# A nanobody against an Immunity protein 45 domain-containing protein

The bacterial target: MTWVKIKDYRRATLNAGTVFRFPAQVPFESIVDWMLMEDSISDSGFSLFCVSGYHSGQVELRLPAEAKTETNRSIMTRWVCENWQQWIYTHAKVSDVWIREGYSAPEVLPDKNALEN

The starting nanobody, numbered sequentially along its chain: EVQLVESGGGLVQPGGSLRLSCAASGFTSSDYIMAWFRQAPGKEREGVSGIDTGRGNTYYADSVKGRFTISSDNAKNTVYLQMNSLRPEDTAVYYCARYRFGRTRPTPDYGFDYWGKGTLVTVSS

The two are predicted to dock like this:
């Protein structure tokens, strides 16, 4: 999967596993990746958690019920675009936000024997 | 009750040094990312430095790297900002803030849920 600007993304919904990449300021690294995750605690059933750098593994925010689609277990792309700066991260313009539909593992496990000696 | 109290601000000449303190109460500061922000007159509030003592990480804005050092004393539940080689452009009100993971509300300040009242630093001849 390739990175695309969220404003150029053509699907109306975002599924769990979607990664947002955007520029950030202190206390974040200069570029951060946050993943859309299902959880049962959030009003929408979704949260964003950090998958990059020093924040890796931390839930950054829980999305509100207004972000959820009415008919699918997903988040509205339009809501994210319209609410990015107010709700998600003020100091990155929505025009600087990239998305990828998931993380892909490589096709093979690391080969320790190829790296020896 | 969560409180953050900054101290150590004042008037200093260019090239001088100051040490700011942020005394935290009502929570254990080493369980959170603690950060310093500053706001100069007529400018937007900007992040200066942050510390996550639980993970052993510190963060600095490019404009202060090499001159400012953030640290903590967990026994005193206090975070410090050592400011060296001060310049007139460092003049600002400095705020201490606590980052909250997992916020459920919009915020213009990226999830910081408690702020101190600030301490004024003036760098002038």
């Amino acid at each position: 999967m390739t990175w695309v600007k969220i404003k150029d993304y053509r699907r109306a919904t975002l599924n769990a596993g979607t990664v947002f990449r955007f520029p950030a300021q202190v206390p974040f690294e200069s570029i951060v990746d946050w993943m859309l995750m299902e959880d049962s605690i959030s009003d929408s059933g979704f949260s964003l958690f950090c998958v990059s750098g020093y924040h890796s593994g931390q839930v950054e925010l829980r999305l509100p019920a207004e972000a959820k689609t009415e008919t699918n277990r997903s988040i509205m792309t339009r809501w994210v675009c319209e609410n990015w700066q107010q709700w998600i991260y003020t100091h990155a313009k929505v025009s600087d936000v990239w998305i990828r539909e998931g993380y892909s593992a490589p096709e093979v496990l690391p080969d320790k024997n190829a790296l020896e000696n | 009750e969560v409180q953050l109290v900054e101290s150590g601000g004042g008037l200093v000449q260019p090239g001088g040094s100051l040490r700011l303190s942020c005394a935290a109460s009502g929570f254990t500061s080493s369980d959170y990312i603690m950060a310093w922000f500053r706001q100069a007159p007529g400018k937007e509030r900007e992040g200066v430095s942050g510390i996550d003592t639980g993970r052993g990480n510190t963060y600095y804005a490019d404009s202060v790297k090499g001159r400012f050092t953030i640290s903590s004393d967990n026994a005193k539940n206090t975070v410090y900002l050592q400011m060296n080689s001060l310049r007139p452009e460092d003049t600002a009100v400095y705020y201490c803030a606590r980052y909250r993971f997992g916020r459920t509300r919009p915020t213009p300040d990226y999830g910081f849920d408690y702020w101190g009242k600030g301490t004024l630093v003036t760098v002038s001849s």

All structures here, and the effect of every swap, are inferred by computer prediction rather than measured.

## p.Arg105Gly

Q: Binder Arg105, in CDR3, only grazes target Trp87. Is the glycine mutant predicted to be a stronger binder than the starting design?

A: No, equivalent, so the start remains the running best. Glycine grazes Trp87 too, suggesting that the long, charged side chain adds little.

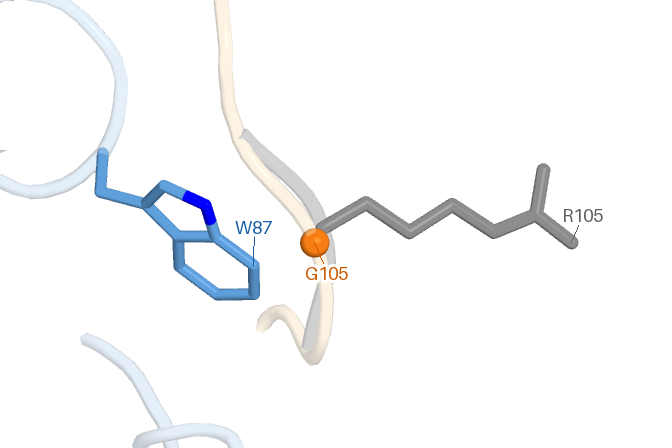
The p.Arg105Gly swap beside target Trp87, with the old side chain gray, the new one orange and target residues blue. Dashes in these pictures mark polar contacts in a single prediction; the description keeps to bonds found in a majority of the models.

## p.Asn57Ser

Q: Binder Asn57, in CDR2, rests against target Tyr54. True or false: with serine there, predicted binding falls below the running best.

A: False; it holds about level, and the swap is not kept. The shorter serine hardly reaches Tyr54, and binder Pro106 loses its packing against target Gln86, apparently at little cost.

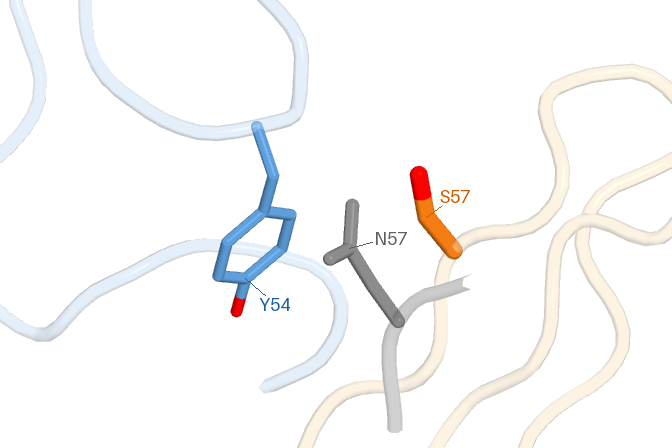
The p.Asn57Ser swap beside target Tyr54.

## p.Arg55Glu, p.Tyr99Leu, p.Arg103Met and p.Thr107Asn

Q: In the binder's CDR2, Arg55 hydrogen-bonds to the backbone of target Tyr54 and Ser56. In CDR3, Tyr99 lies against target Phe28 and His55 and bonds to Glu60; Arg103 bonds to the backbone of target Glu60, Arg62, Trp87 and Ile88; and Thr107's backbone bonds to target Thr90. After these swaps, is the binder expected to attach better?

A: No, far less well, and the mutant is dropped. No reliable bound arrangement emerges. Removing several hydrogen-bonding side chains at once is a plausible cause, but none can be singled out.

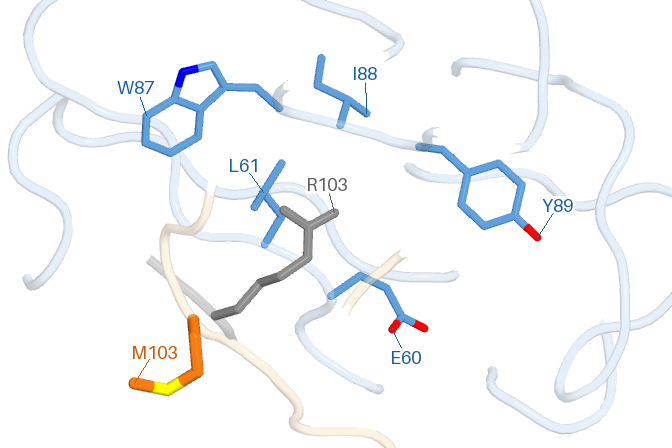
The p.Arg103Met swap among target Glu60, Leu61, Trp87, Ile88 and Tyr89.

## p.Arg100Pro

Q: Binder Arg100, in CDR3, makes only glancing contact with target Glu60. Does the proline mutant outperform the running best in predicted binding?

A: Yes, and it becomes the running best. Proline's contact is just as marginal, so contacts do not explain the gain. Its ring restricts backbone rotation and may help hold CDR3 in a suitable shape.

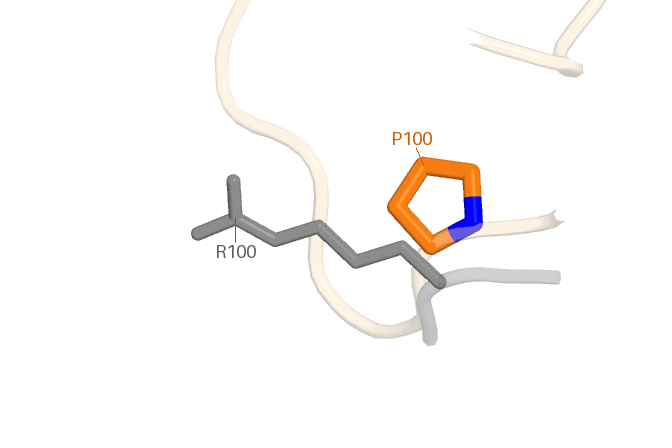
The p.Arg100Pro swap, with no target residue close enough to be drawn.

## p.Gly102Glu

Q: Binder Gly102, in CDR3, uses its backbone to hydrogen-bond with target Val59, Glu60 and Arg62. Is the glutamate mutant predicted to be better, worse or equivalent?

A: Equivalent, and not kept. Glutamate retains the backbone bond to Val59, packs against it and forms a salt bridge with Arg62. The other backbone bonds disappear, as does binder Arg55's bond to target Ser56, so gains and losses may cancel.

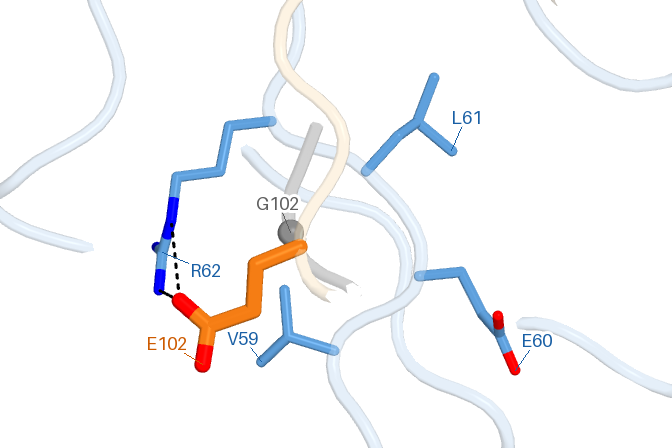
The p.Gly102Glu swap beside target Val59, Glu60, Leu61 and Arg62.

## p.Tyr59Arg, p.Tyr99Ser, p.Phe101His and p.Tyr110Lys

Q: Binder Tyr59, in CDR2, covers target Val26, Pro27 and Tyr54. In CDR3, Tyr99 meets target Phe28 and Glu60, Phe101 meets target His55 and Gln58, and Tyr110 meets target Thr90 and His91. Is this mutant a stronger predicted binder than the running best?

A: No, equivalent, so nothing carries forward. Ser99 makes no lasting contact, and Lys110 still touches His91. Arg59 gains a salt bridge with target Glu29 and a bond to Phe28's backbone, His101 bonds to Gln58, and binder Thr107 settles against target Trp87 and Ile88. These additions may offset the loss of Tyr99.

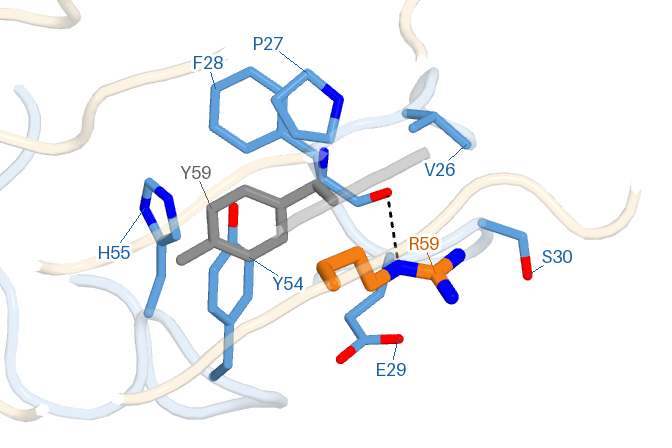
The p.Tyr59Arg swap near target Val26 through Ser30, Tyr54 and His55.

## p.Arg103Phe

Q: Binder Arg103 pairs backbone to backbone with target Glu60 and Arg62, leans on Leu61, and bonds to the backbone of Trp87 and Ile88. True or false: with phenylalanine, the binder is no longer expected to bind as well as the running best.

A: True, by a wide margin, and arginine stays. The mutant has no convincing docked position. Arginine's tip can donate hydrogen bonds to backbone carbonyls, probably anchoring CDR3. Neither phenylalanine nor the earlier methionine can do that.

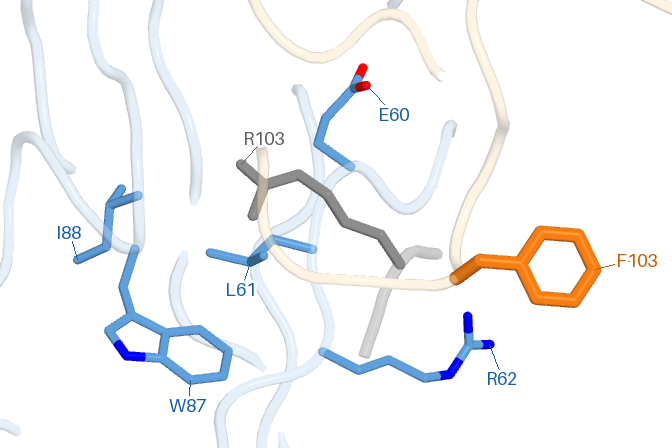
The p.Arg103Phe swap among target Glu60, Leu61, Arg62, Trp87 and Ile88.

## p.Tyr110Arg

Q: Binder Tyr110, in CDR3, sits against target Thr90 and His91. Could you say whether arginine improves the modelled attachment?

A: Yes, it attaches better and becomes the running best. Arg110 packs only against His91, while binder Arg55 gains a bond to the backbone of target His55. The local contacts offer no clear explanation, though an aromatic ring seems unnecessary here.

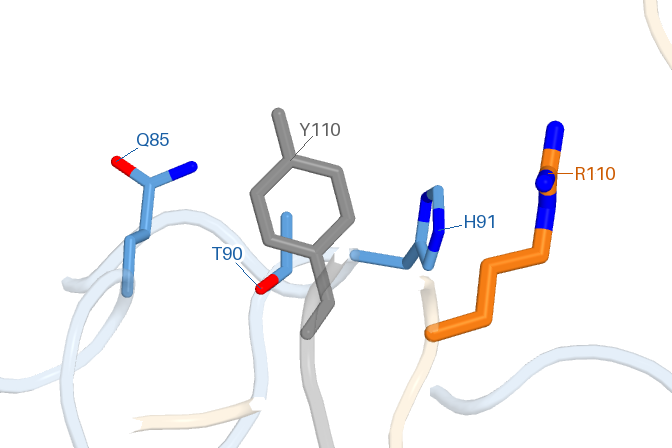
The p.Tyr110Arg swap near target Gln85, Thr90 and His91.

## p.Tyr59His, p.Phe101Arg, p.Arg105Gly and p.Phe112Tyr

Q: Binder Tyr59 lies along target Pro27, Phe28, Glu29 and Tyr54. In CDR3, Phe101 contacts target His55 and Gln58, Arg105 brushes target Trp87, and Phe112 contacts target Pro27 and Phe28. Is this mutant predicted to outperform the running best?

A: Yes, and all four swaps carry forward. His59 hydrogen-bonds to Phe28's backbone while still packing against Glu29 and Tyr54. Tyr112 stays on Pro27, and Arg101 and Gly105 hardly engage the target. Binder Ile33 gains contact with target Gln58, and binder Tyr99 with target His55, though binder Arg55 lets go of His55. A better overall fit is plausible, but no single swap can take the credit.

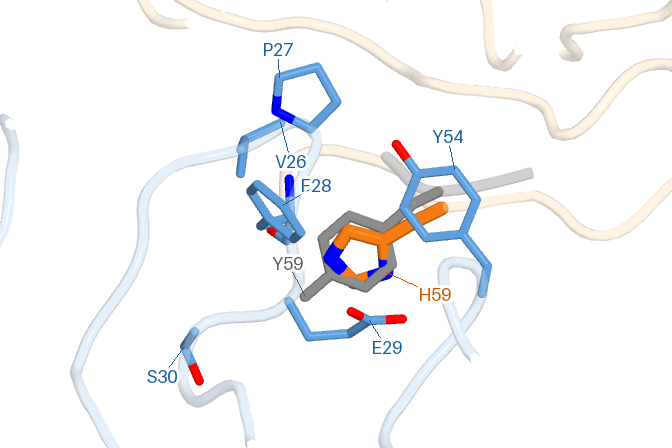
The p.Tyr59His swap near target Val26 through Ser30 and Tyr54.

## p.Asp52Thr and p.Gly102Gln

Q: Binder Asp52, in CDR2, hydrogen-bonds to target Gln58, and binder Gly102 pairs with the backbone of target Val59. How does this mutant compare in predicted binding: better, worse or equivalent?

A: Equivalent; neither swap is kept. Thr52 trades the Gln58 bond for packing against target Tyr54. Gln102 keeps the Val59 pairing and bonds to target Arg62, while binder Arg103 loses its backbone bond to target Glu60. As with glutamate, reaching Arg62 from position 102 brings no evident net benefit.

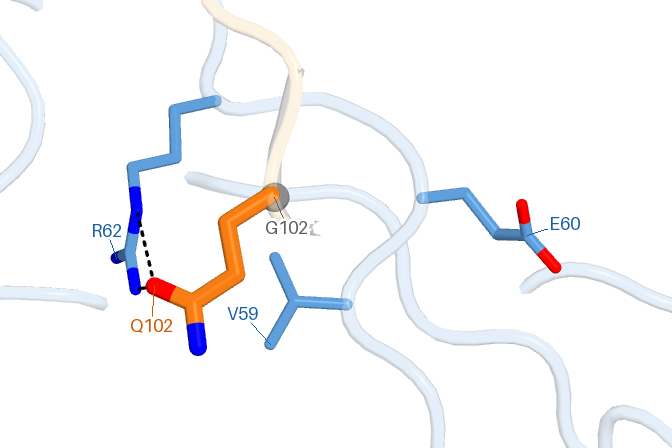
The p.Gly102Gln swap beside target Val59, Glu60 and Arg62.

## p.Asn57Ser, p.His59Tyr, p.Tyr99Ile and p.Gly105Arg

Q: Binder Asn57 touches target Tyr54, His59 bonds to target Phe28's backbone, and Gly105 skims target Leu61 and Trp87. Binder Tyr99 packs against target Phe28, His55 and Glu60 and bonds to Glu60. Is this mutant expected to bind more strongly than the running best?

A: No, far more weakly, and it is discarded. Ser57 keeps Tyr54, Arg105 skims Trp87, and Tyr59 spreads over target Val26 through Glu29. Ile99 reaches only target Pro27, and binder framework residues Phe37 and Ala61 lose target Pro27 and Val26, respectively. Losing Tyr99's contacts is a likely contributor, although this mutant does not isolate it.

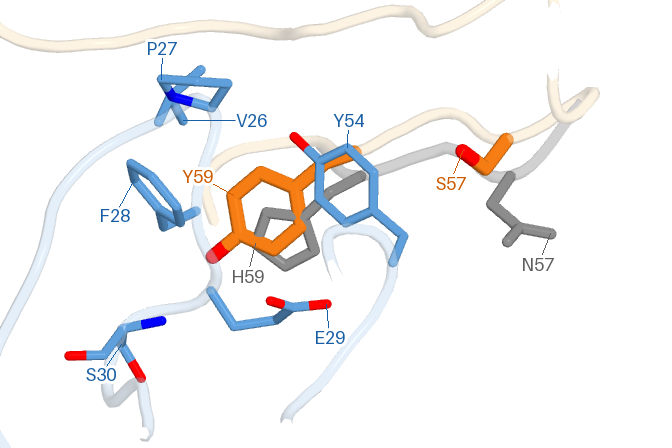
The p.His59Tyr and p.Asn57Ser swaps near target Val26 through Ser30 and Tyr54.

## p.Tyr99Thr

Q: Binder Tyr99 spans target Phe28, His55 and Glu60. True or false: with threonine as the only change, predicted binding falls short of the running best.

A: True, far short, so tyrosine stays. Threonine just brushes His55. It has a hydroxyl but apparently lacks the reach to fill this space or bond to Glu60. The earlier serine mutant may have escaped this penalty through its accompanying swaps.

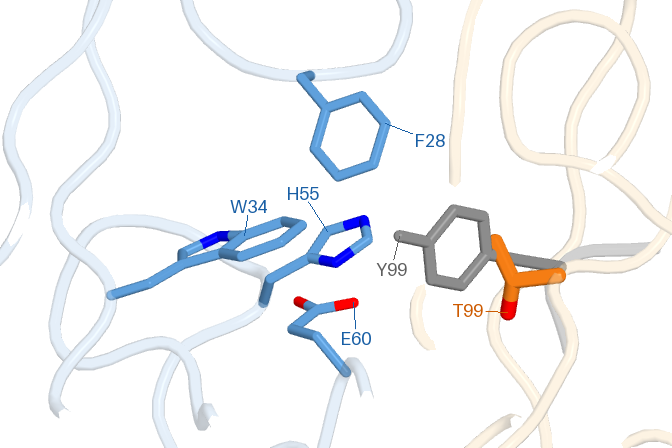
The p.Tyr99Thr swap among target Phe28, Trp34, His55 and Glu60.

## p.Gly50Asp and p.Tyr99Phe

Q: Binder Gly50, in CDR2, lightly touches target Pro27 and Tyr54, while binder Tyr99 hydrogen-bonds to target Glu60. Is the binder predicted to attach better after both swaps?

A: No, much less well, and neither is kept. Phe99 packs against target Pro27 and Phe28 but loses His55 and Glu60. Asp50 presses against Pro27, and binder Ile33 shifts off target Tyr54 and Gln58. The missing hydroxyl, a charge crowded against nonpolar proline, or both could be responsible.

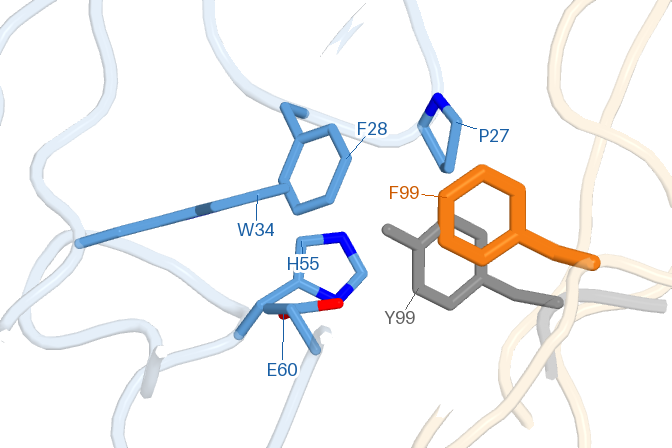
The p.Tyr99Phe swap among target Pro27, Phe28, Trp34, His55 and Glu60.

## p.Ile33Leu, p.Thr58Val, p.Thr104Arg and p.Tyr112Trp

Q: Binder Ile33, in CDR1, nestles against target Tyr54, His55 and Gln58, and Thr58, in CDR2, grazes target Tyr54. In CDR3, Thr104 rests on target Arg62 and Tyr112 on target Pro27. Does this mutant outperform the running best in modelled binding?

A: No, it underperforms and is set aside. Leu33 exchanges Gln58 for target Phe28, Trp112 also reaches Phe28, and Val58 changes little. Arg104 bonds to the backbone of target Ile41 but brings its positive charge close to Arg62. That repulsion may contribute, as may binder Tyr99 losing His55.

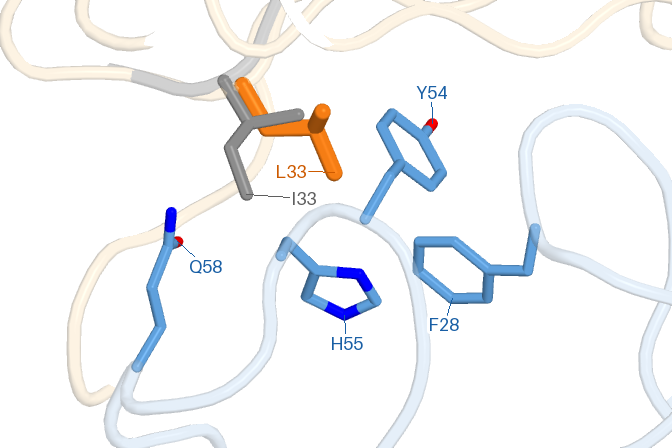
The p.Ile33Leu swap among target Phe28, Tyr54, His55 and Gln58.

## p.Tyr99Met and p.Tyr112Arg

Q: Binder Tyr99 contacts target Phe28, His55 and Glu60, and binder Tyr112 contacts target Pro27. Is the predicted result a better binder, a worse one or an equivalent?

A: A worse binder, so both tyrosines stay. Met99 touches only Pro27, and Arg112 finds no stable partner. Flexible chains seem to be poor substitutes for rings on this patch, though the two effects cannot be separated.

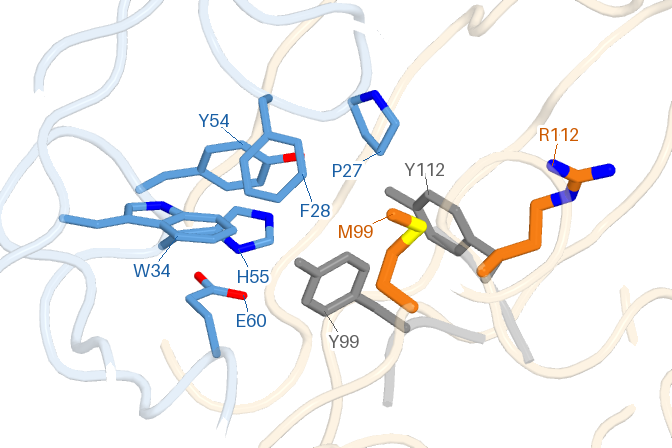
The p.Tyr99Met and p.Tyr112Arg swaps near target Pro27, Phe28, Trp34, Tyr54, His55 and Glu60.

## p.Asn57Ser

Q: In the current running best, binder Asn57 still lies against target Tyr54. Does serine make a stronger predicted binder in this setting?

A: No, equivalent, and asparagine stays. Serine also packs against Tyr54, while binder Arg103 loses its backbone bond to target Glu60. Either small polar residue seems adequate.

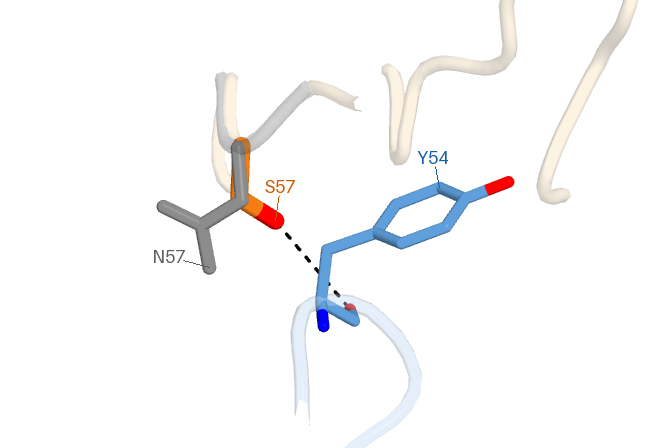
The p.Asn57Ser swap next to target Tyr54.

## p.Asp52Asn and p.Thr107Val

Q: Binder Asp52 hydrogen-bonds to target Gln58. Binder Thr107 bonds to target Thr90 and the backbone of Gln86, and packs against Trp87 and Ile88. True or false: this mutant is expected to bind less well than the running best.

A: False; it binds better in the prediction, and both swaps are kept. Asn52 only skims target Tyr54 and Gln58. Val107 gives up threonine's side-chain hydrogen bonds but keeps the backbone pairing with Gln86 and packs against Gln86, Trp87 and Ile88. A nonpolar side chain may suit that surface, though removing Asp52's charge could also help.

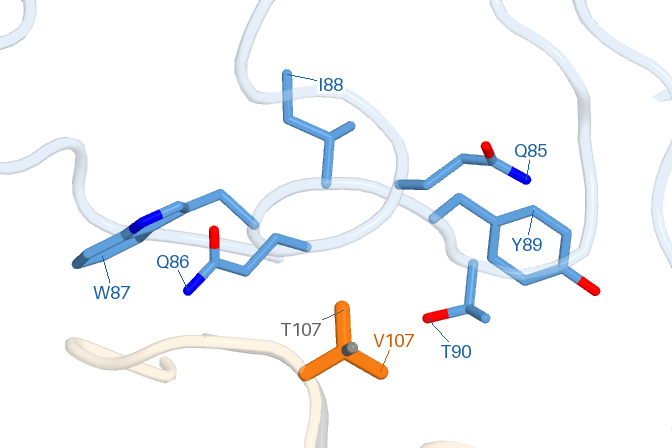
The p.Thr107Val swap beside target Gln85 through Thr90.

## The overall best

The last mutant is the overall best, with a confidently modelled interface and far better predicted binding than the start. It carries p.Asp52Asn, p.Tyr59His, p.Arg100Pro, p.Phe101Arg, p.Arg105Gly, p.Thr107Val, p.Tyr110Arg and p.Phe112Tyr.

Its sequence: EVQLVESGGGLVQPGGSLRLSCAASGFTSSDYIMAWFRQAPGKEREGVSGINTGRGNTHYADSVKGRFTISSDNAKNTVYLQMNSLRPEDTAVYYCARYPRGRTGPVPDRGYDYWGKGTLVTVSS

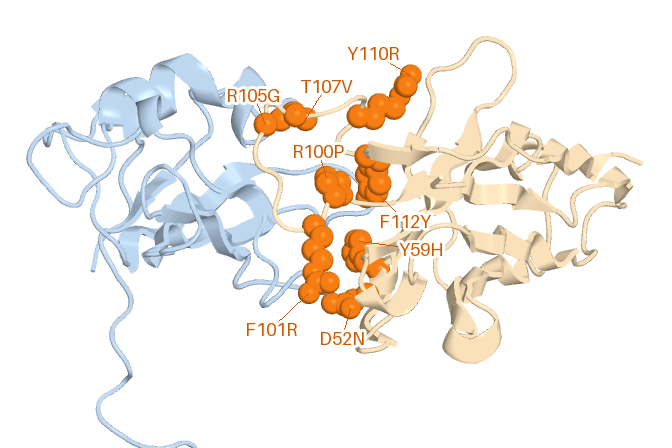
The whole final complex, with the target pale blue, the binder pale orange and side chains that differ from the start as orange spheres.

## What this target wants

The predictions favor two CDR3 anchors: Tyr99, whose ring meets target Phe28 and His55 while its hydroxyl reaches Glu60, and Arg103, which bonds to the backbone of target Trp87 and Ile88. Binder positions 102 and 103 also pair with the backbone of target Val59 and Arg62.

Around these, they favor close packing: binder Pro106 and Val107 on the target helix at Gln86 to Ile88, binder Ile33 against target Tyr54, His55 and Gln58, binder His59 along target Phe28 and Glu29, and binder Ala35, Phe37 and an aromatic residue at 112 around target Pro27. Proline at binder position 100 and arginine at 110 each improve predicted binding despite little direct contact, while 57, 102 and 105 tolerate the alternatives tried.

The predictions disfavor replacing Arg103, or replacing Tyr99 without compensating contacts. Less certainly, since these swaps came with others, they argue against aspartate at binder position 50, arginine at 112, and a positive charge at 104 beside target Arg62.